# Editing a minibinder against ACP phosphodiesterase

The target was a bacterial ACP phosphodiesterase.

Target sequence: MNYLAHLFFADDNSQSRIGNLLGDFCRGVDIKSLPEAVQLGLRQHRAVDAFTDHSAEVLAAKQYFSAERRRFAGIAIDMLFDHFLIRHWATFHPQPFNLYTKQLYQKLQTDLPQMPASMQPTVSAIIRQDWFLSYADINQLGHALDRVAQRIRFANQFAGAAADIQAHYVELEQLFLQFFPRLQQHVQQQHWLTAEKPAR

Starting binder sequence: QVYTFRDADGRLVTQEELRREIQSAMQAYRAYVRRARRRGPGARRRVAEARAYYRAVLDVFNESGGDPERLARAFRFLRAFRRFVRR

Predicted complex (target, then binder):
């Protein structure tokens, strides 16, 4: 999953948000020196990614990409699933999306000084440039995928992922709508198994 | 940030009830797409119409800002959408 989905599962506090984003920024970070609640958020981030990467829906989604691009399809699917989460937001969250993101950006702005230095430039850019708005537009998502393709070592093998997505958009959407409720149940189940004092 | 609104009959609808209704509509949409794809010619157009309708309903909810009148209107569209995809 990508940034929005990881924040979706975070508790409404600074350390949970930081921990749930930290999984993409761990290089050079002394994890054991961080608050325990940040470390718990990092474990949740990793559990979300492990469940996602091994799900039948994600494995099926990879088959809509050409064989040449399939080993990199996970990157495209992570970004695509944030797009579908926004397009279907009301299905999965009680707050309207525009209210949620406005409040989330305010919270992330307050969180910034507490983040490891490796995270701050990216999170600042997310807020300043309103990245979650751009994820809602399939054409802007396609431009983001093309930028990622230029950065990976085998960029010519990843090129055309946006075309694969557009050719199979409805099928990929159906896989997301089947997948995301299962992921929600998995995260809830993990909270129950790891909590010493259950939430009321 | 907890909200409620009144439906067309004047009954209060809670956030939890709204969420359940939208999830039910998602399930109905998925079932409709599966049926439409099995029915042969015109399936692509029927799927595109259902998808556009479902998305329009969700967009109104997502953009409402919690306004009761906007939510009540979106809820009427949600129920009409469910009738559209049922049979």

All structures and outcomes described here came from computation, and none was measured in an experiment.

## The helices facing target H88 and T91

The first variant changed the binder from M to Q at position 26, Y to L at 54 and E to R at 63. It was predicted to bind far more weakly than the starting design, which served as the baseline. Binder M26 had rested against target T91 and L177, while binder Y54 had touched target H88 and hydrogen-bonded to T91. No reliable pose emerged to show what replaced these contacts.

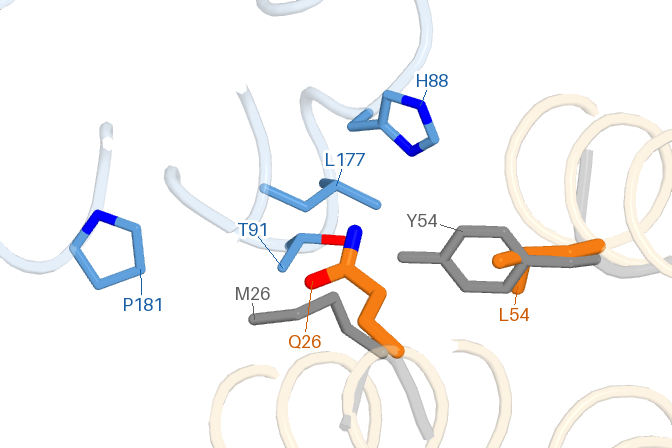
M to Q at 26 and Y to L at 54 are overlaid on the baseline pose near target H88, T91 and L177, with old side chains gray, new ones orange and target residues blue. Each close-up shows one of several predicted models, with close polar atoms joined by dashes; a bond that most other predictions lack is treated as absent in the text.

Variant 2 combined Q to M at position 15, R to Y at 51, Y to F at 54 and L to M at 58. Predicted binding was reduced. In a shifted pose, binder Y51 made a hydrogen bond to target E173 where arginine had made a salt bridge, and binder F54 lacked the hydroxyl that had bonded to target T91. New contacts from binder M15 to target T91 and F92 apparently did not compensate.

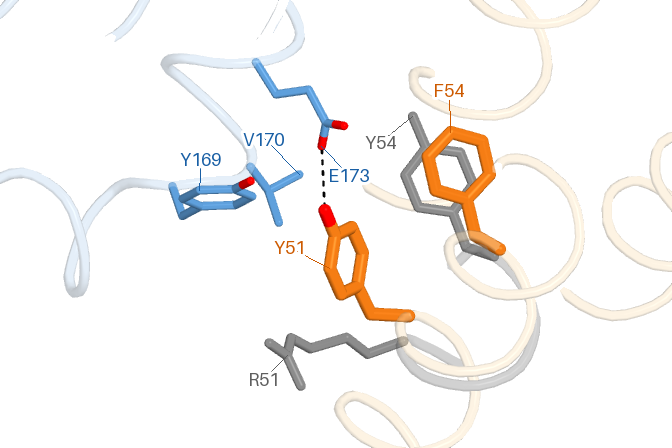
R to Y at 51 and Y to F at 54 appear beside target Y169, V170 and E173.

Variant 3 carried I to V at position 22, Y to F at 29, L to A at 58 and D to N at 59. The set was expected to hurt greatly, and the model could not place the binder with confidence. Two edits shortened hydrophobic side chains facing target H88, A90 and T91. The others removed the hydroxyl bonded to target E173 and the charge paired with target R87.

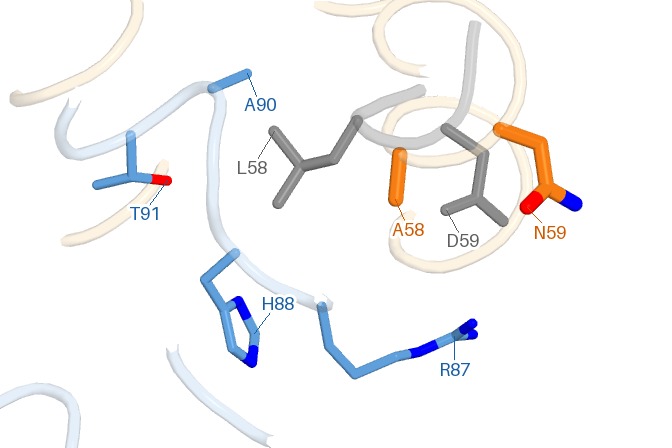
L to A at 58 and D to N at 59 are overlaid near target R87 and H88.

With M to V at position 26, Y to L at 54 and R to E at 73, predicted binding was essentially unchanged, and the baseline stayed. The pose, however, was different. Binder V26 and L54 made no lasting contact, while binder E73, on the third helix, met target A144 and formed a salt bridge with R147. Similar outcomes can thus conceal different interfaces.

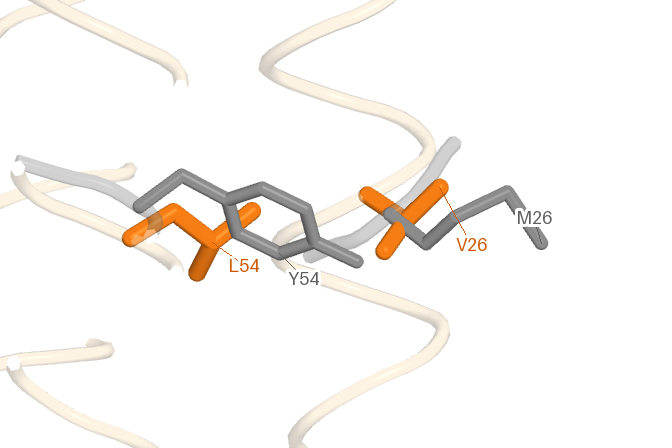
M to V at 26 and Y to L at 54 appear in the new pose, with no target residue close enough to draw.

## Target F97 and N98 and the flanking helices

Variant 5 introduced M to F at position 26, R to E at 44 and N to I at 62. By the model, it was much less likely to bind. Binder N62 had nestled against target W89 and F97 and hydrogen-bonded to the backbone of target A90. An isoleucine side chain cannot make that bond, although without a trustworthy pose this explanation remained tentative.

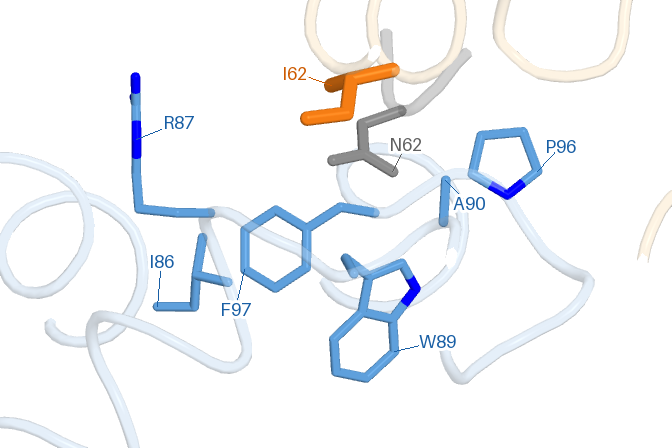
N to I at 62 is overlaid among target W89, A90 and F97.

Changing Q to N at position 15, V to L at 33 and E to M at 63 sharply reduced predicted binding and left the pose uncertain. Binder V33 had touched target Q174, while binder Q15 and E63 had only grazed target P94 and N98. These modest contacts did not explain so large a loss.

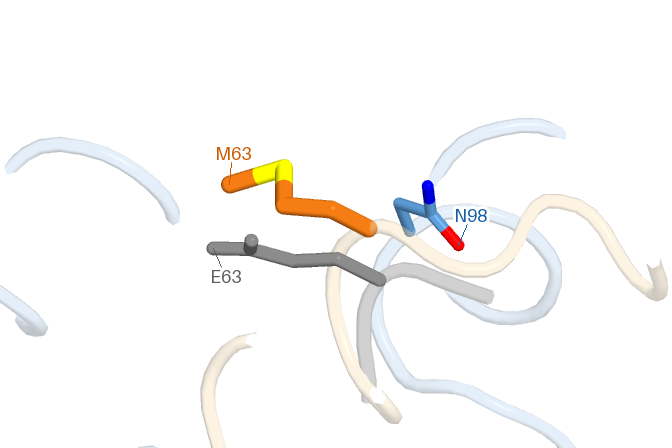
E to M at 63 is overlaid beside target N98.

Variant 7 joined R to D at position 51, N to D at 62 and E to M at 63. It was predicted to bind far more weakly, with no dependable pose. Binder R51 had formed a salt bridge with target E173, which aspartate would probably repel. At binder position 62, aspartate kept asparagine's shape but could not donate a side-chain hydrogen bond to the target backbone.

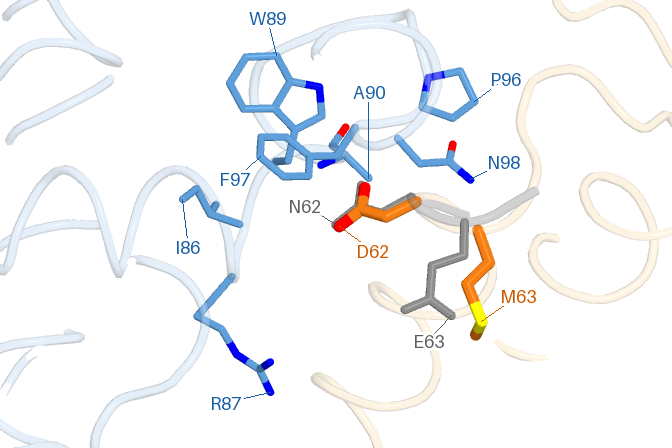
N to D at 62 and E to M at 63 are overlaid near target A90, F97 and N98.

The edits I to V at position 22, R to A at 30 and S to V at 64 were together expected to hurt severely. Binder I22 had leaned on target A90 and T91, and binder R30 on target L177 and Q178. Smaller side chains may have covered these patches less well, but the new complex was too uncertain to tell.

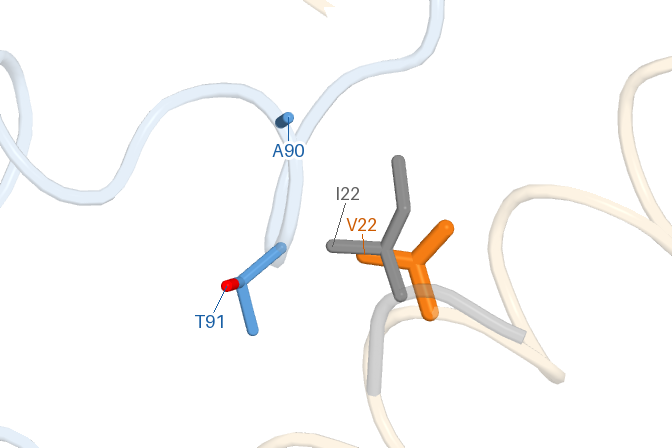
I to V at 22 appears beside target A90 and T91.

Variant 9 made the edits I to F at position 22, Y to S at 29 and R to Y at 30. Predicted binding fell steeply, and no convincing pose was found. Serine was probably too short to reach target E173 and L177 as binder Y29 had, and the new rings may have crowded the first helix's contact surface.

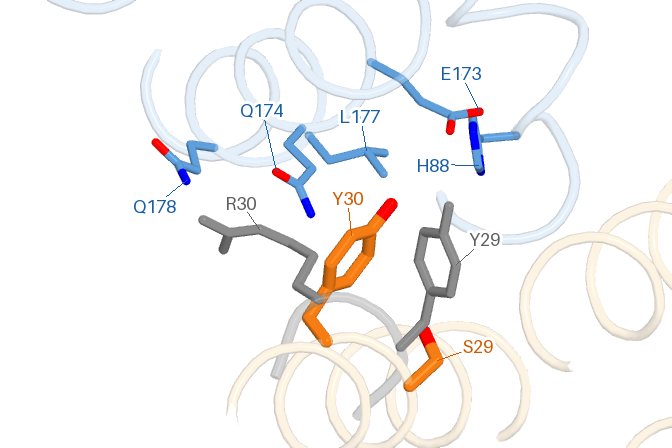
R to Y at 30 and Y to S at 29 appear with target E173, L177 and Q178.

Variant 10, with D to E at position 59, N to L at 62 and E to D at 63, was much less likely to bind, by the model. Its placement was unresolved. Although every charge was preserved, the edits lengthened the salt-bridge partner of target R87 and removed the amide bonded to target A90, either of which could have mattered. The starting design remained the baseline.

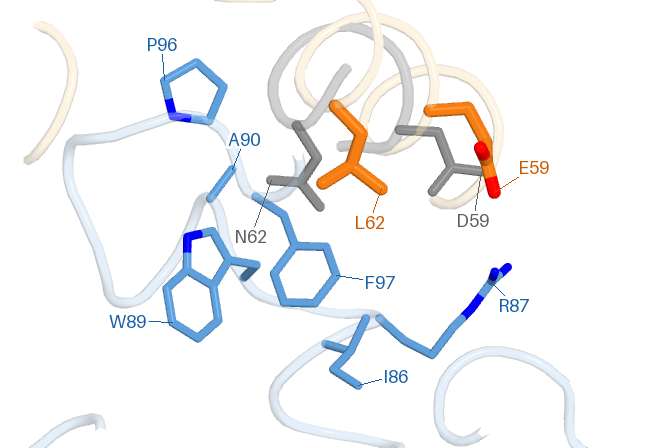
N to L at 62 and D to E at 59 are overlaid near target R87, A90 and F97.

## Around target R87 to T91

Variant 11 changed D to E at position 9, R to Q at 30 and L to Q at 58. It was predicted to bind more tightly and became the baseline. Where leucine had simply lain against target H88, binder Q58 also touched target R87 and hydrogen-bonded to T91 and the backbones of W89 and A90. An amide plausibly suited these polar groups, although that edit was not tested alone. Binder Q30 still touched target L177, and binder E9 stayed clear of the interface.

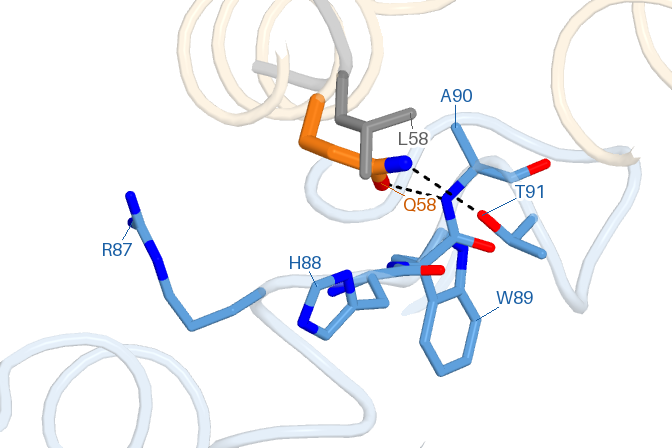
L to Q at 58 appears among target R87, H88, W89, A90 and T91.

Variant 12 combined M to Q at position 26, Y to L at 54, F to Y at 61 and F to Y at 77. Predicted binding improved, and all four edits were carried forward. Binder Q26 lay against target H88 and L177, and binder Y61 against target A90 and P96. Binder L54 gave up tyrosine's hydrogen bonds, while binder Q15 and R19 gained bonds to the target backbone at P94 and A90. The same edits at 26 and 54 had fared badly in the first variant, so perhaps binder Q58 had since made the tyrosine dispensable.

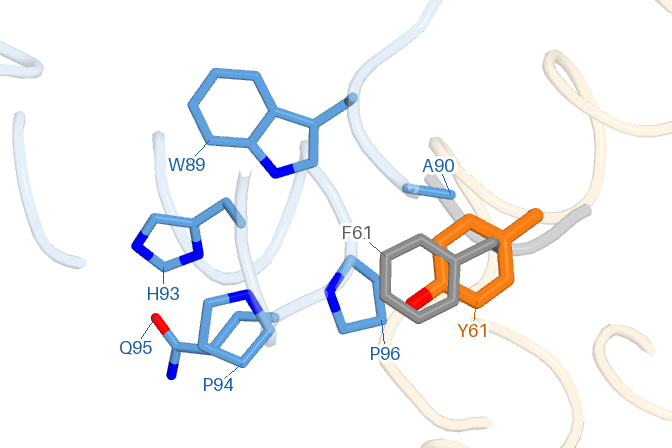
F to Y at 61 appears beside target A90, Q95 and P96.

Next came R to G at position 51, R to E at 55, E to R at 63 and G to L at 66. This set was expected to hurt greatly. Binder E55 turned a like-charge encounter with target R87 into a salt bridge, but binder G51 lost contact with target Y169 and V170. That loss, or glycine's tendency to loosen helices, may have outweighed the new charge pair.

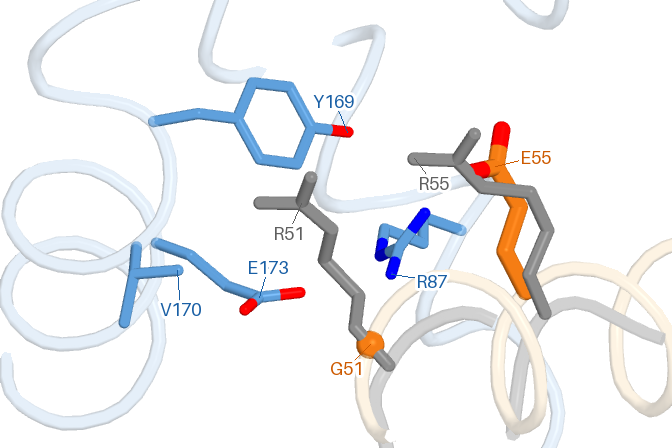
R to E at 55 and R to G at 51 appear with target R87, Y169 and V170.

Variant 14 carried Y to N at position 29, R to W at 51 and N to H at 62. Far weaker binding was predicted, without a credible pose. The shorter binder N29 might not have reached target E173. Histidine might also have fitted poorly where binder N62 had touched target F97 and, in this baseline, bonded to the backbone of target I86.

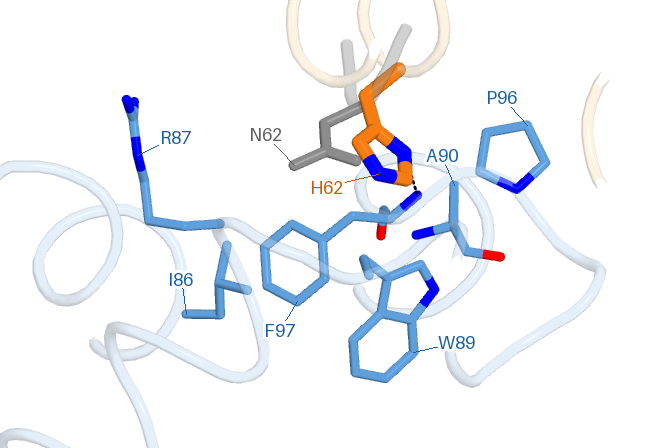
N to H at 62 appears among target I86, W89 and F97.

## The rim and centre of the interface

After R to E at position 34, E to R at 63 and R to E at 73, predicted binding was about the same, and the edits were not kept. Binder positions 34 and 73 had no persistent target contact before or after. Binder position 63 bonded to target N98 through its own backbone, which either side chain allowed.

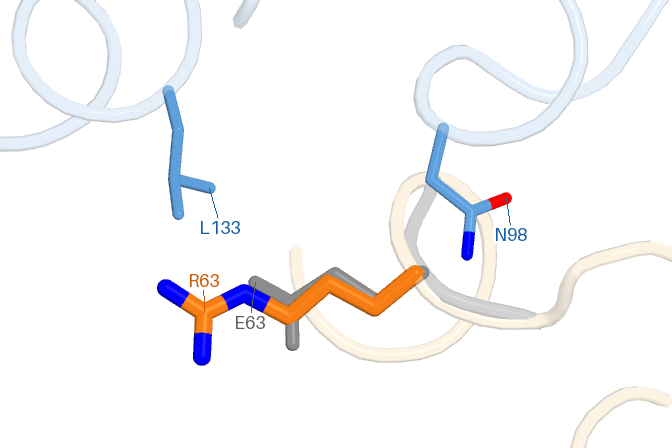
E to R at 63 appears near target N98 and L133.

Variant 16 combined R to E at position 34, V to A at 60 and E to R at 63. It was more likely to bind, by the model, and became the baseline. Binder R63 kept the backbone bond to target N98, and binder E34 and A60 made no regular contact, so the contacts did not explain the gain. Comparison with the preceding variant pointed to alanine at 60, the retained arginine at 73, or both.

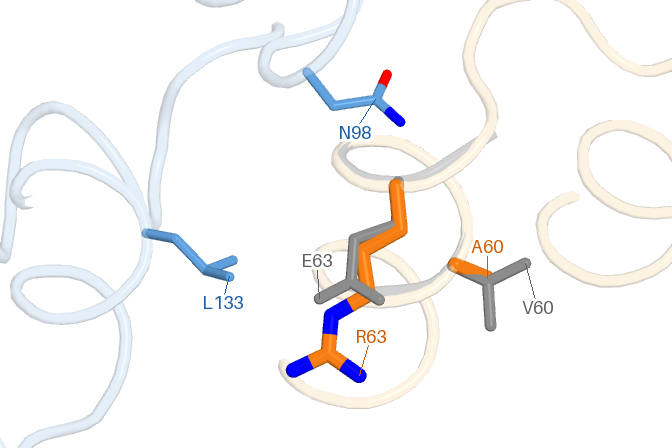
E to R at 63 and V to A at 60 appear with target N98 and L133.

Variant 17 introduced T to L at position 4, Q to W at 15, Q to F at 26 and Q to L at 58. Predicted binding was greatly reduced, and the binder found no assured placement. Its glutamines at 15, 26 and 58 had hydrogen-bonded to target P94, T91 and the R87–H88 pair, respectively. The hydrophobic replacements probably dismantled this network.

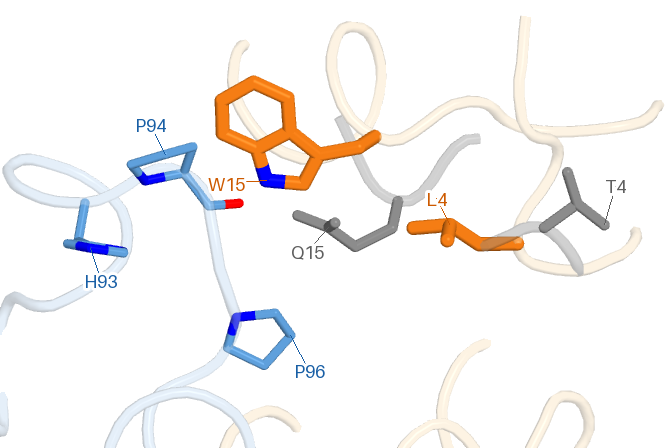
Q to W at 15 and T to L at 4 are overlaid near target H93, P94 and P96.

Variant 18 changed V to W at position 33, Q to H at 58 and N to I at 62. It was predicted to bind much more weakly. Binder W33 touched target V170 and Q174 as valine had, but binder H58 kept only the bond to the backbone of target R87, and binder I62 lost the bond to target I86. The pose shifted, and binder Y29 parted from target E173. Together, these losses probably accounted for the decline.

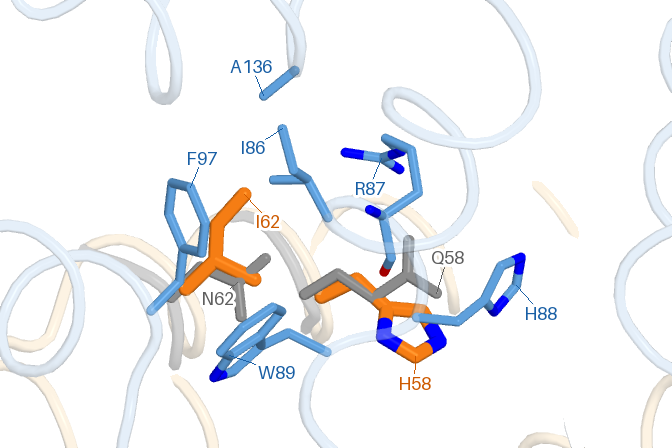
N to I at 62 and Q to H at 58 appear among target I86, R87, H88 and F97.

## The whole interface

Variant 16 was the best design overall, with a confidently modelled interface and far better predicted binding than the start. It had accumulated E9, Q26, Q30, E34, L54, Q58, A60, Y61, R63 and Y77.

Final binder sequence: QVYTFRDAEGRLVTQEELRREIQSAQQAYQAYVERARRRGPGARRRVAEARAYLRAVQDAYNRSGGDPERLARAFRYLRAFRRFVRR

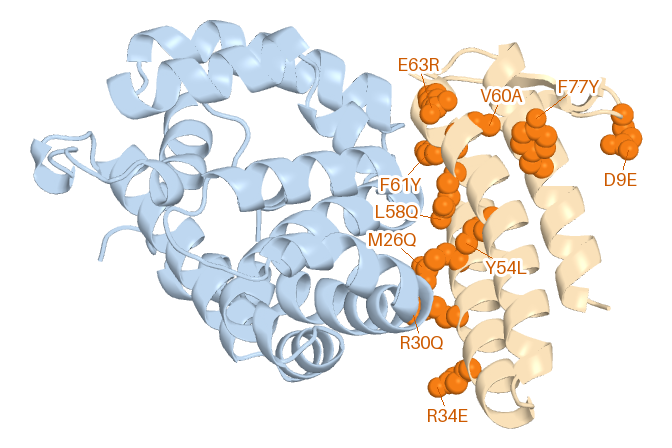
The final complex shows the target in pale blue and the binder in pale orange, with side chains that differ from the start as orange spheres.

The predictions favored a binder that offered neutral hydrogen-bonding side chains to the target's stretch from I86 to N98. At the centre, binder Q58 engaged target R87 and H88, and binder N62 engaged target I86, F97 and N98. Binder Q15, R19 and Q26 added hydrogen bonds around them, binder D59 paired with target R87, and the ring of binder Y61 covered target A90 and P96.

Along the target helix from Y169 to L177, the favored design placed a tyrosine at binder position 29 to reach target E173 and an arginine at 44 to pair with target E171. Binder Q30, V33, V47 and R51 supplied the surrounding packing.

Because edits always came in groups, the role of each position remained an inference. Still, the predictions disfavored every variant that replaced binder I22, Y29, V33, R51, D59 or N62, or that removed Q58 once it was present. They argued most consistently against exchanging the central amides for hydrophobic, aromatic or acidic side chains, while tolerating charge reversals at binder positions 34 and 63.